The target was a DUF7674 family protein from Actinoplanes, and the binder was a 69-residue minibinder.

Target sequence: MSDYVPSPVAVAAMRRLVASVAGTGPILEEHVNDNDEVLPHLLIADLRRWFVDAVVAGNARGVTDFLAAIEVLYASEDPDTRNVMEVSFMEDLLALPDANEQAAIEVLQLRAGPRTREGLIATYTYLHPPGDEARPAS
Starting binder sequence: RSRLSAYEERLFTLLRVAERQGPFSPEVQRAMERVDRFVERESDEDDLSPDERRQLALMRRLGREVRRQ

Computed backbone of the complex, before any changes:
Amino acid sequence: MSDYVPSPVAVAAMRRLVASVAGTGPILEEHVNDNDEVLPHLLIADLRRWFVDAVVAGNARGVTDFLAAIEVLYASEDPDTRNVMEVSFMEDLLALPDANEQAAIEVLQLRAGPRTREGLIATYTYLHPPGDEARPAS
Amino acid sequence: RSRLSAYEERLFTLLRVAERQGPFSPEVQRAMERVDRFVERESDEDDLSPDERRQLALMRRLGREVRRQ
């Protein structure tokens, strides 16, 4: 049995994201029903999938609101909140994206706020470090 | 603040999910694949500190525990 307790600040940040993006409430509701608590690294994965679906469906308001909400999370002074965004939102999106995820990445590149864009660049650089070129023969 | 801490939190999250839903969930399987890839990538670094080696060993043990649920 795990003694792990999610960061309360990161939990609050996840709830604020959901509160600011119409249509994501059922995702939070299902998450809590399944897990009996908010687990930020898991919830953000569902919200990331919602964002990808919103881009593909042409949900312009949902996309705009989601971009504004994640900009706040990327601007957070709380490192646990930023870690959730870096690893469980952005890295998962950028690692081996399918066609729908590629469309969402293009939206981020064109329309994300400055802190989100910094996060995209930092995660891309982590995956493709310039001083340690990709291992071509591996 | 390192990616090791973030992925460790992710593993603890997956353990809690596996305790309730079992390790066969497609969501747990996909998340574990990314953790495995991360651990493999970090384990290949030649200049790991002793603390980093211990964290990676712990993460491997936690990953086995997730699958055992």

Structures and binding outcomes alike were computed, the latter from how well each predicted interface rated; nothing was measured.

The first candidate carried the swap R20Q. R20, on the binder's helix 1, used its side chain to hydrogen-bond the backbone of target N35 and formed a salt bridge with target E37. When R20Q was introduced, the predicted complex with the target was no different in strength. Q20 made only slight contact with target D34 and N35. The charge pair with E37 therefore appeared to contribute little here. The swap was not carried forward, and the starting binder remained the working design.

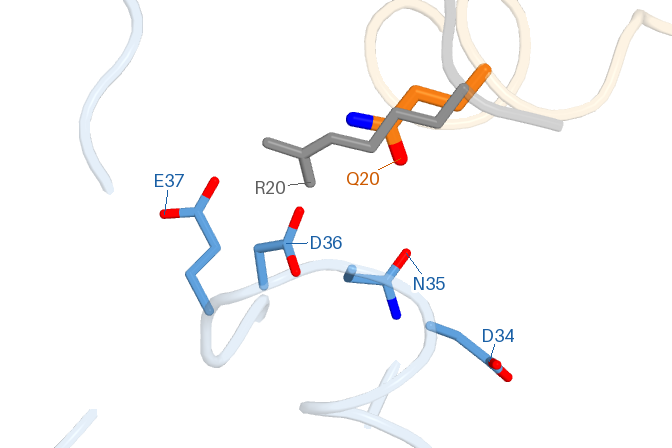
Close-up of R20Q, with the old side chain in gray, the new one in orange and target residues D34, N35, D36 and E37 in blue. Here and below, any dashes link polar atoms that lie close in one sampled model; the description keeps to bonds found in a majority of the models.

The next candidate tested E27Q, on helix 2. E27 formed a salt bridge with target R49 but also sat close to target D46, which carries the same negative charge. E27Q versus the working design: predicted to be stronger. Q27 hydrogen-bonded target N35 and packed against target L42, while binder E19 gained contact with target M1 and the side chain of binder Q21 reached the backbone of target D34. A likely reason is that the neutral side chain removed the repulsion from D46, which outweighed the lost salt bridge. E27Q was carried forward.

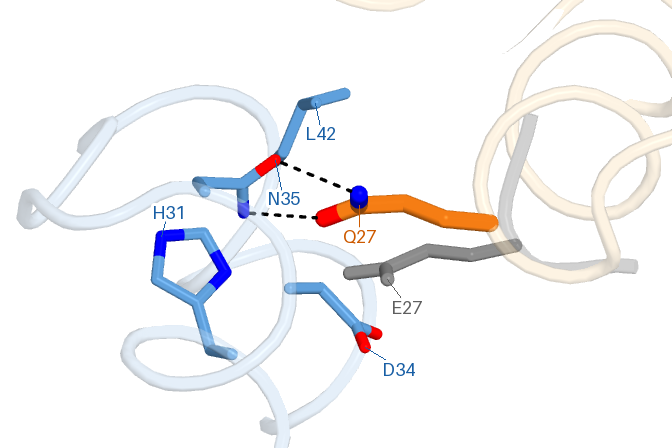
Close-up of E27Q, with the old binder laid onto the new pose and target residues H31, D34, N35 and L42 shown.

Y7R came next, on helix 1. Y7 packed against target V87 and E91 and hydrogen-bonded E91. In the Y7R variant, the interaction with the target was predicted to be weakened. Yet R7 still packed on V87, added contact and a hydrogen bond with target Y126, and formed a salt bridge with E91. These contacts looked no poorer than the tyrosine's, so they do not explain the drop. Y7 was retained.

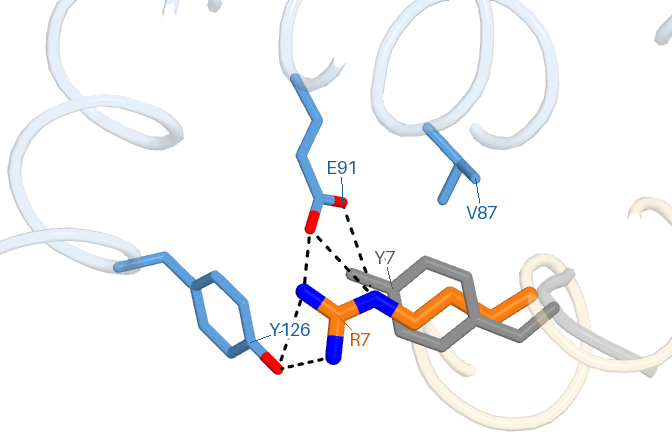
Close-up of Y7R, with target residues V87, E91 and Y126.

The following candidate combined E9L/L14A/A31E. On helix 1, E9 packed on target Y4, hydrogen-bonded target H41 and lay near the like-charged D80 of the target; L14 only grazed target L42. A31, on helix 2, had no lasting contact with the target. The E9L/L14A/A31E variant was predicted to bind much less strongly. The prediction no longer placed the binder reliably, so there were no new contacts to interpret. The cause stays open, and the three swaps cannot be separated. None was kept.

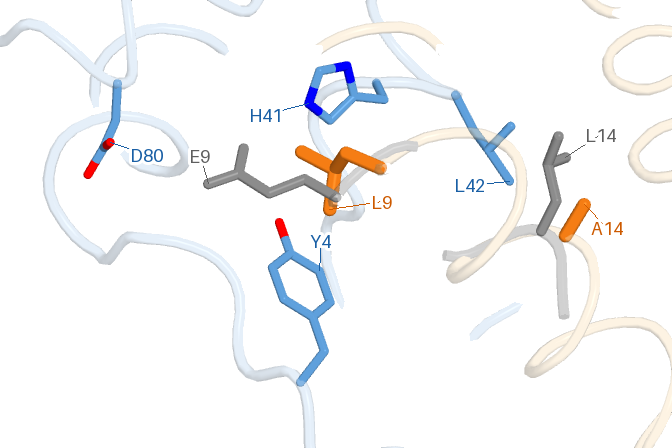
Close-up of E9L and L14A, with the variant laid onto the earlier design's pose and target residues Y4, H41, L42 and D80 shown.

Y7A/Q21R altered two helix 1 positions. Y7 made the V87 and E91 contacts already described, and Q21 hydrogen-bonded both the backbone of target D34 and target N35. When Y7A/Q21R was introduced, the complex with the target was predicted to be far weaker. Again the binder had no dependable placement. Without one, the contacts cannot show whether the small alanine, the added positive charge at 21 or the two together were responsible. The working design stayed unchanged.

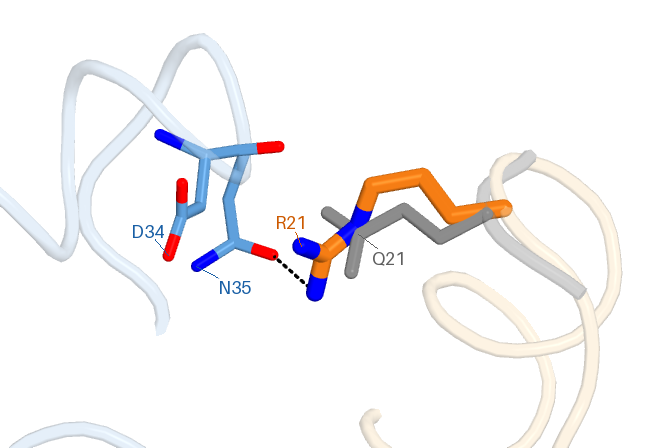
Close-up of Q21R, with target residues D34 and N35.

R16K/F38L paired a swap on each helix. R16 hydrogen-bonded the backbone of target Y4 and formed a salt bridge with target E37; F38, on helix 2, had no steady target contact. R16K/F38L versus the working design: predicted to be equivalent. K16 kept both of the arginine's interactions, and L38 lightly touched target L96. Lysine carries the same positive charge as arginine, which probably accounts for the preserved contacts. Neither swap was adopted.

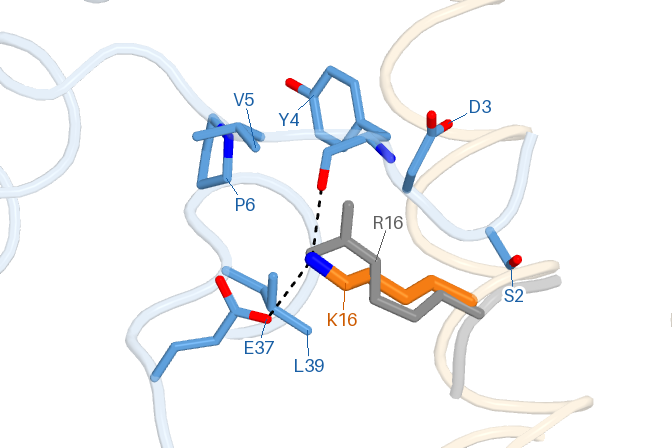
Close-up of R16K, with target residues S2, D3, Y4, V5, P6, E37 and L39.

Y7E/F12Q again involved helix 1. Y7 still contacted V87 and E91, while F12 packed on target S2 and Y4. In the Y7E/F12Q variant, the interaction with the target was predicted to be strengthened. E7 packed on V87 but sat near the like-charged E91; Q12 hydrogen-bonded S2 and kept its contact with Y4. Elsewhere, binder R3 gained a hydrogen bond to target T123, E9 packed on H41, and E42 hydrogen-bonded Y126. Glutamine's polar side chain probably suited S2 better than phenylalanine did, though the gain cannot be assigned to either swap alone. Both were carried forward.

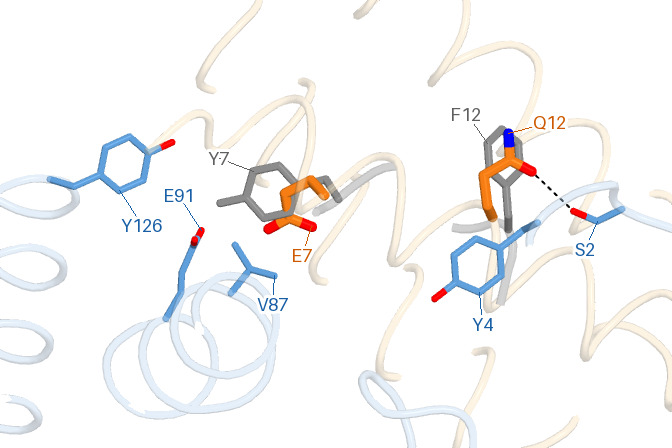
Close-up of Y7E and F12Q, with target residues S2, Y4, V87, E91 and Y126.

The next candidate was E7R/T13I. E7 had the V87 contact and the unfavorable proximity to E91; T13, also on helix 1, packed on target L39 and L42. The E7R/T13I variant was predicted to bind much less strongly. R7 nevertheless formed a salt bridge with E91 and a hydrogen bond with Y126, and I13 packed on Y4, L39, H41 and L42. Binder R34 and R37 also gained salt bridges to target acids, while E9 lost its hydrogen bond to H41 and R10 its hydrogen bond to the backbone of V87. On balance, the contacts do not explain so large a drop. Neither swap was kept.

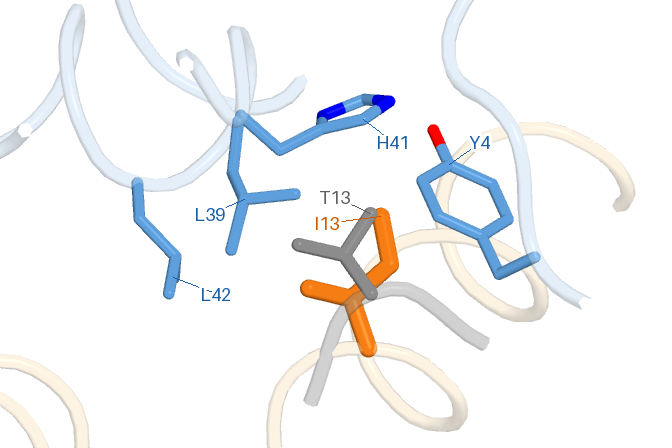
Close-up of T13I, with target residues Y4, L39, H41 and L42.

A6V/E7R/E9L changed three nearby positions on helix 1. A6 packed on target N83 and V87, E7 lay against V87 and near E91, and E9 contacted Y4 and H41, hydrogen-bonding the latter, with D80 close by. When A6V/E7R/E9L was introduced, the complex with the target was predicted to be weaker. V6 retained the alanine's contacts and R7 formed a salt bridge with E91, but L9 kept only Y4. Binder Q12 and R16 also lost interactions with Y4. These losses sat alongside new contacts for R3 and R34, and nothing singles out one cause. All three swaps were dropped.

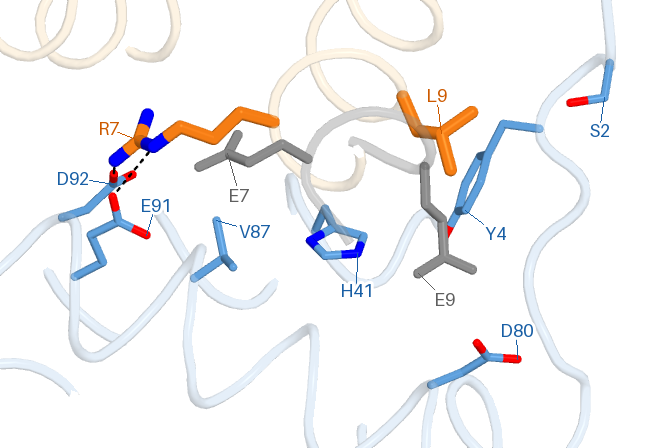
Close-up of E9L and E7R, with target residues S2, Y4, H41, D80, V87, E91 and D92.

R16I/E19L followed on helix 1. R16 still held the backbone of Y4 and paired with E37, while E19 packed on target S2 and hydrogen-bonded its backbone. R16I/E19L versus the working design: predicted to be much weaker. No trustworthy placement of the binder emerged. Both swaps replaced a charged side chain with a greasy one that cannot make these polar interactions, a likely reason for the loss, though their shares are unknown. R16 and E19 stayed.

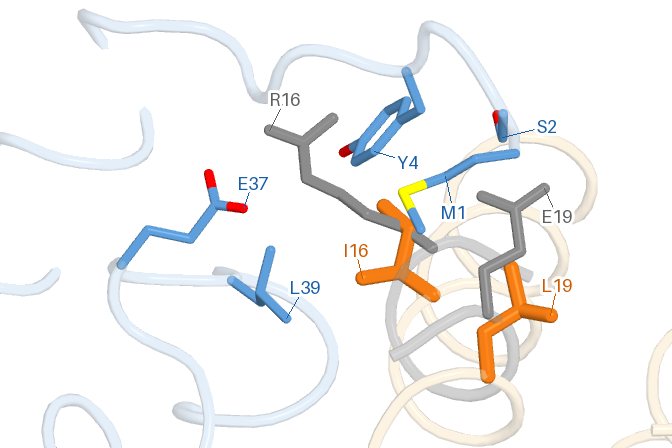
Close-up of R16I and E19L, with target residues M1, S2, Y4, E37 and L39.

A6V/R41F/E45R spanned helix 1, helix 2 and a loop. A6 packed on N83 and V87, R41 packed on Y126, and E45 had no steady target contact. In the A6V/R41F/E45R variant, the interaction with the target was predicted to be strengthened. V6 kept the same partners, F41 touched both Y126 and target L127, and R45 remained without a steady contact. Binder R34 gained a salt bridge with target E101, and the backbone of Q12 hydrogen-bonded S2, while R10 lost the backbone of V87. The aromatic, uncharged F41 probably suited its neighbors, but the three effects were not isolated. All three swaps were carried forward.

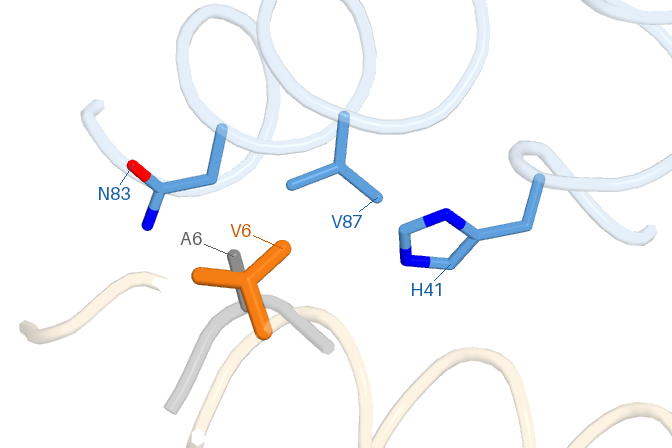
Close-up of A6V, with target residues H41, N83 and V87.

E9F/E42M was tried next. E9 packed on Y4 and H41, hydrogen-bonded H41 and sat near D80; E42, on helix 2, packed on and hydrogen-bonded Y126. The E9F/E42M variant was predicted to bind about as strongly. F9 still packed on Y4 and H41, and M42 on Y126. Binder R10 gained a hydrogen bond to target S88, while Q12 lost its backbone hydrogen bond to S2. Shedding the like charge near D80 may have offset the lost hydrogen bonds. The working design kept both glutamates.

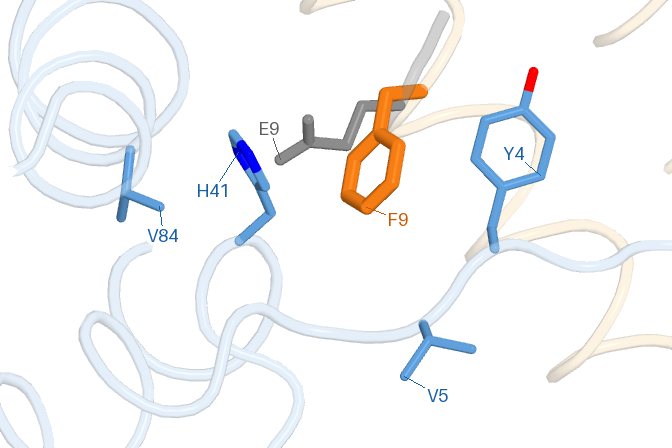
Close-up of E9F, with target residues Y4, V5, H41 and V84.

E7R/Q27L/E42M changed one position on helix 1 and two on helix 2. E7 packed on V87 near E91, Q27 hydrogen-bonded N35 and packed on L42, and E42 engaged Y126. When E7R/Q27L/E42M was introduced, the complex with the target was predicted to be tighter. The binder shifted on the target: R7 formed salt bridges with both E91 and target D92, L27 kept L42, and M42 only skimmed Y126. R3 gained contacts with V87, E91 and the backbone of target E86, while E9 lost H41 and moved away from D80. Replacing a negative charge beside target acids with a positive one is a plausible contributor, but the swaps arrived together, and E7R had twice accompanied losses. All three were carried forward.

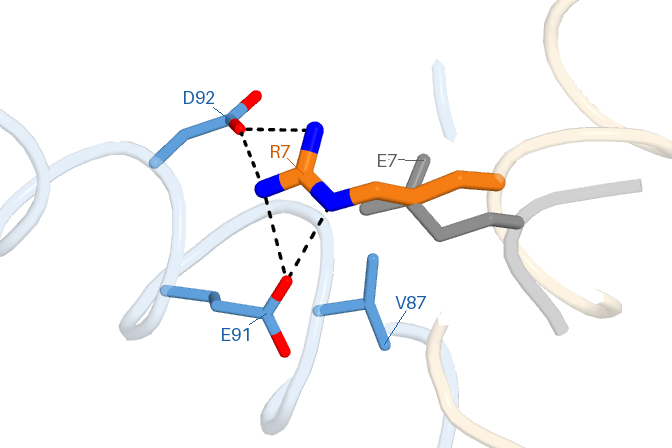
Close-up of E7R, with target residues V87, E91 and D92.

Q21R/L27A/R34P was then built. Q21 hydrogen-bonded N35 and the backbone of D34, and L27 packed on L42. R34, on helix 2, packed on D92, hydrogen-bonded its backbone and paired with E101, though target R48 was close. Q21R/L27A/R34P versus the working design: predicted to be weaker. R21 kept the D34 backbone and formed a salt bridge with target D36, but A27 merely brushed D34 and P34 only packed on D92. Proline's lack of charge, which cost the link to E101, may be part of the reason. None of the three was kept.

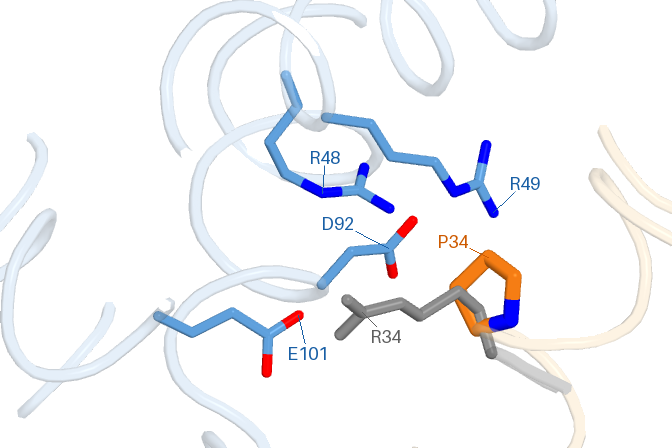
Close-up of R34P, with target residues R48, R49, D92 and E101.

R3Y/Q12M/R45D came next. R3, on helix 1, had a salt bridge with E91, hydrogen bonds to T123 and the backbone of E86, and packing against V87 and Y126. Q12 had no steady contact by this stage, and R45 hydrogen-bonded the backbone of Y126 and packed on target P129. In the R3Y/Q12M/R45D variant, the interaction with the target was predicted to be greatly weakened. Y3 packed on E86, V87 and Y126, M12 packed on M1, and D45 formed a salt bridge with target R135. Tyrosine cannot supply R3's positive charge beside E91, a likely but unisolated cause. The working design stood.

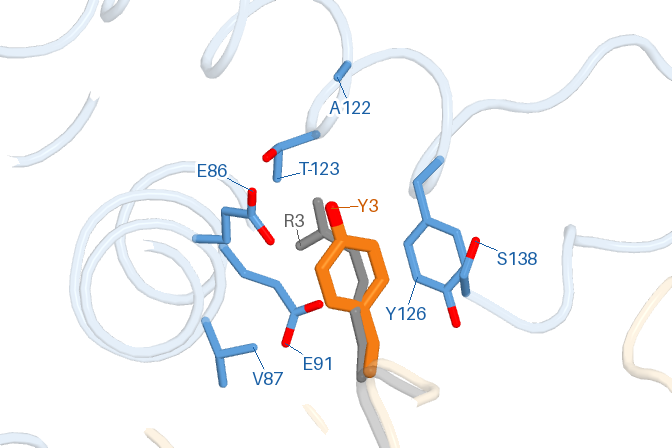
Close-up of R3Y, with target residues E86, V87, E91, A122, T123, Y126 and S138.

R34W/Q69A paired helix 2 with a loop position. R34 had the D92 and E101 interactions described above; Q69 had no steady target contact. The R34W/Q69A variant was predicted to bind less strongly. W34 packed on and hydrogen-bonded D92 but lost E101, and A69 still made no steady contact. R7 also lost its salt bridge with D92, though it gained a hydrogen bond to Y126. The missing positive charge at position 34 probably mattered, and neither swap was adopted.

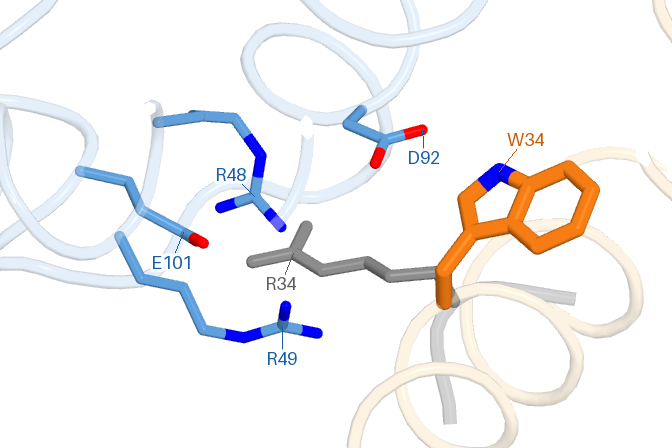
Close-up of R34W, with target residues R48, R49, D92 and E101.

The best design overall was therefore the E7R/Q27L/E42M candidate, predicted to bind far more strongly than the starting binder. Relative to that start, it carried A6V, Y7R, F12Q, E27L, R41F, E42M and E45R.

Final binder sequence: RSRLSVREERLQTLLRVAERQGPFSPLVQRAMERVDRFVEFMSDRDDLSPDERRQLALMRRLGREVRRQ

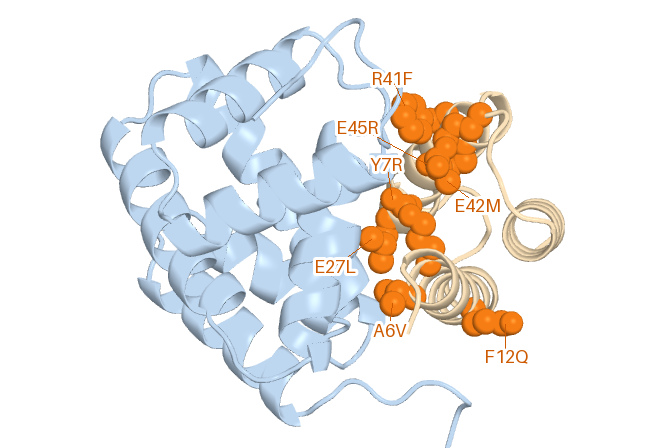
The whole final complex, with the target in pale blue, the binder in pale orange and the side chains that differ from the start as orange spheres.

The predictions favor a binder that sets positive side chains against this target's acidic patches. R3 and R7 faced E91, with R7 also reaching D92, and R34 linked D92 to E101. Tyrosine at 3, and proline or tryptophan at 34, appeared only in weaker candidates. Arginine at 7 depended on context: it accompanied three losses before joining a gain, so charge matching alone was not enough. At 16, lysine was tolerated alongside F38L, whereas isoleucine appeared in a much weaker pair. R20 seemed dispensable when tested alone in the starting binder.

Near D46 and L42, position 27 favored an uncharged side chain. Glutamine improved on glutamate by itself, and leucine came with a further gain, while the smaller alanine occurred in a losing trio. Phenylalanine at 41 suited the surface around L96, L127 and H128 in the final model, though its benefit was never isolated. Threonine at 13 and glutamine at 21 were best left alone, since their replacements appeared only in losing combinations. Position 9 gave no clear preference: leucine accompanied losses, but phenylalanine was neutral alongside E42M. The main things to avoid, as far as the predictions show, are negative charge near D46, loss of the arginines facing E91, D92 and E101, and greasy replacements where helix 1 makes polar contacts with S2, Y4 and E37.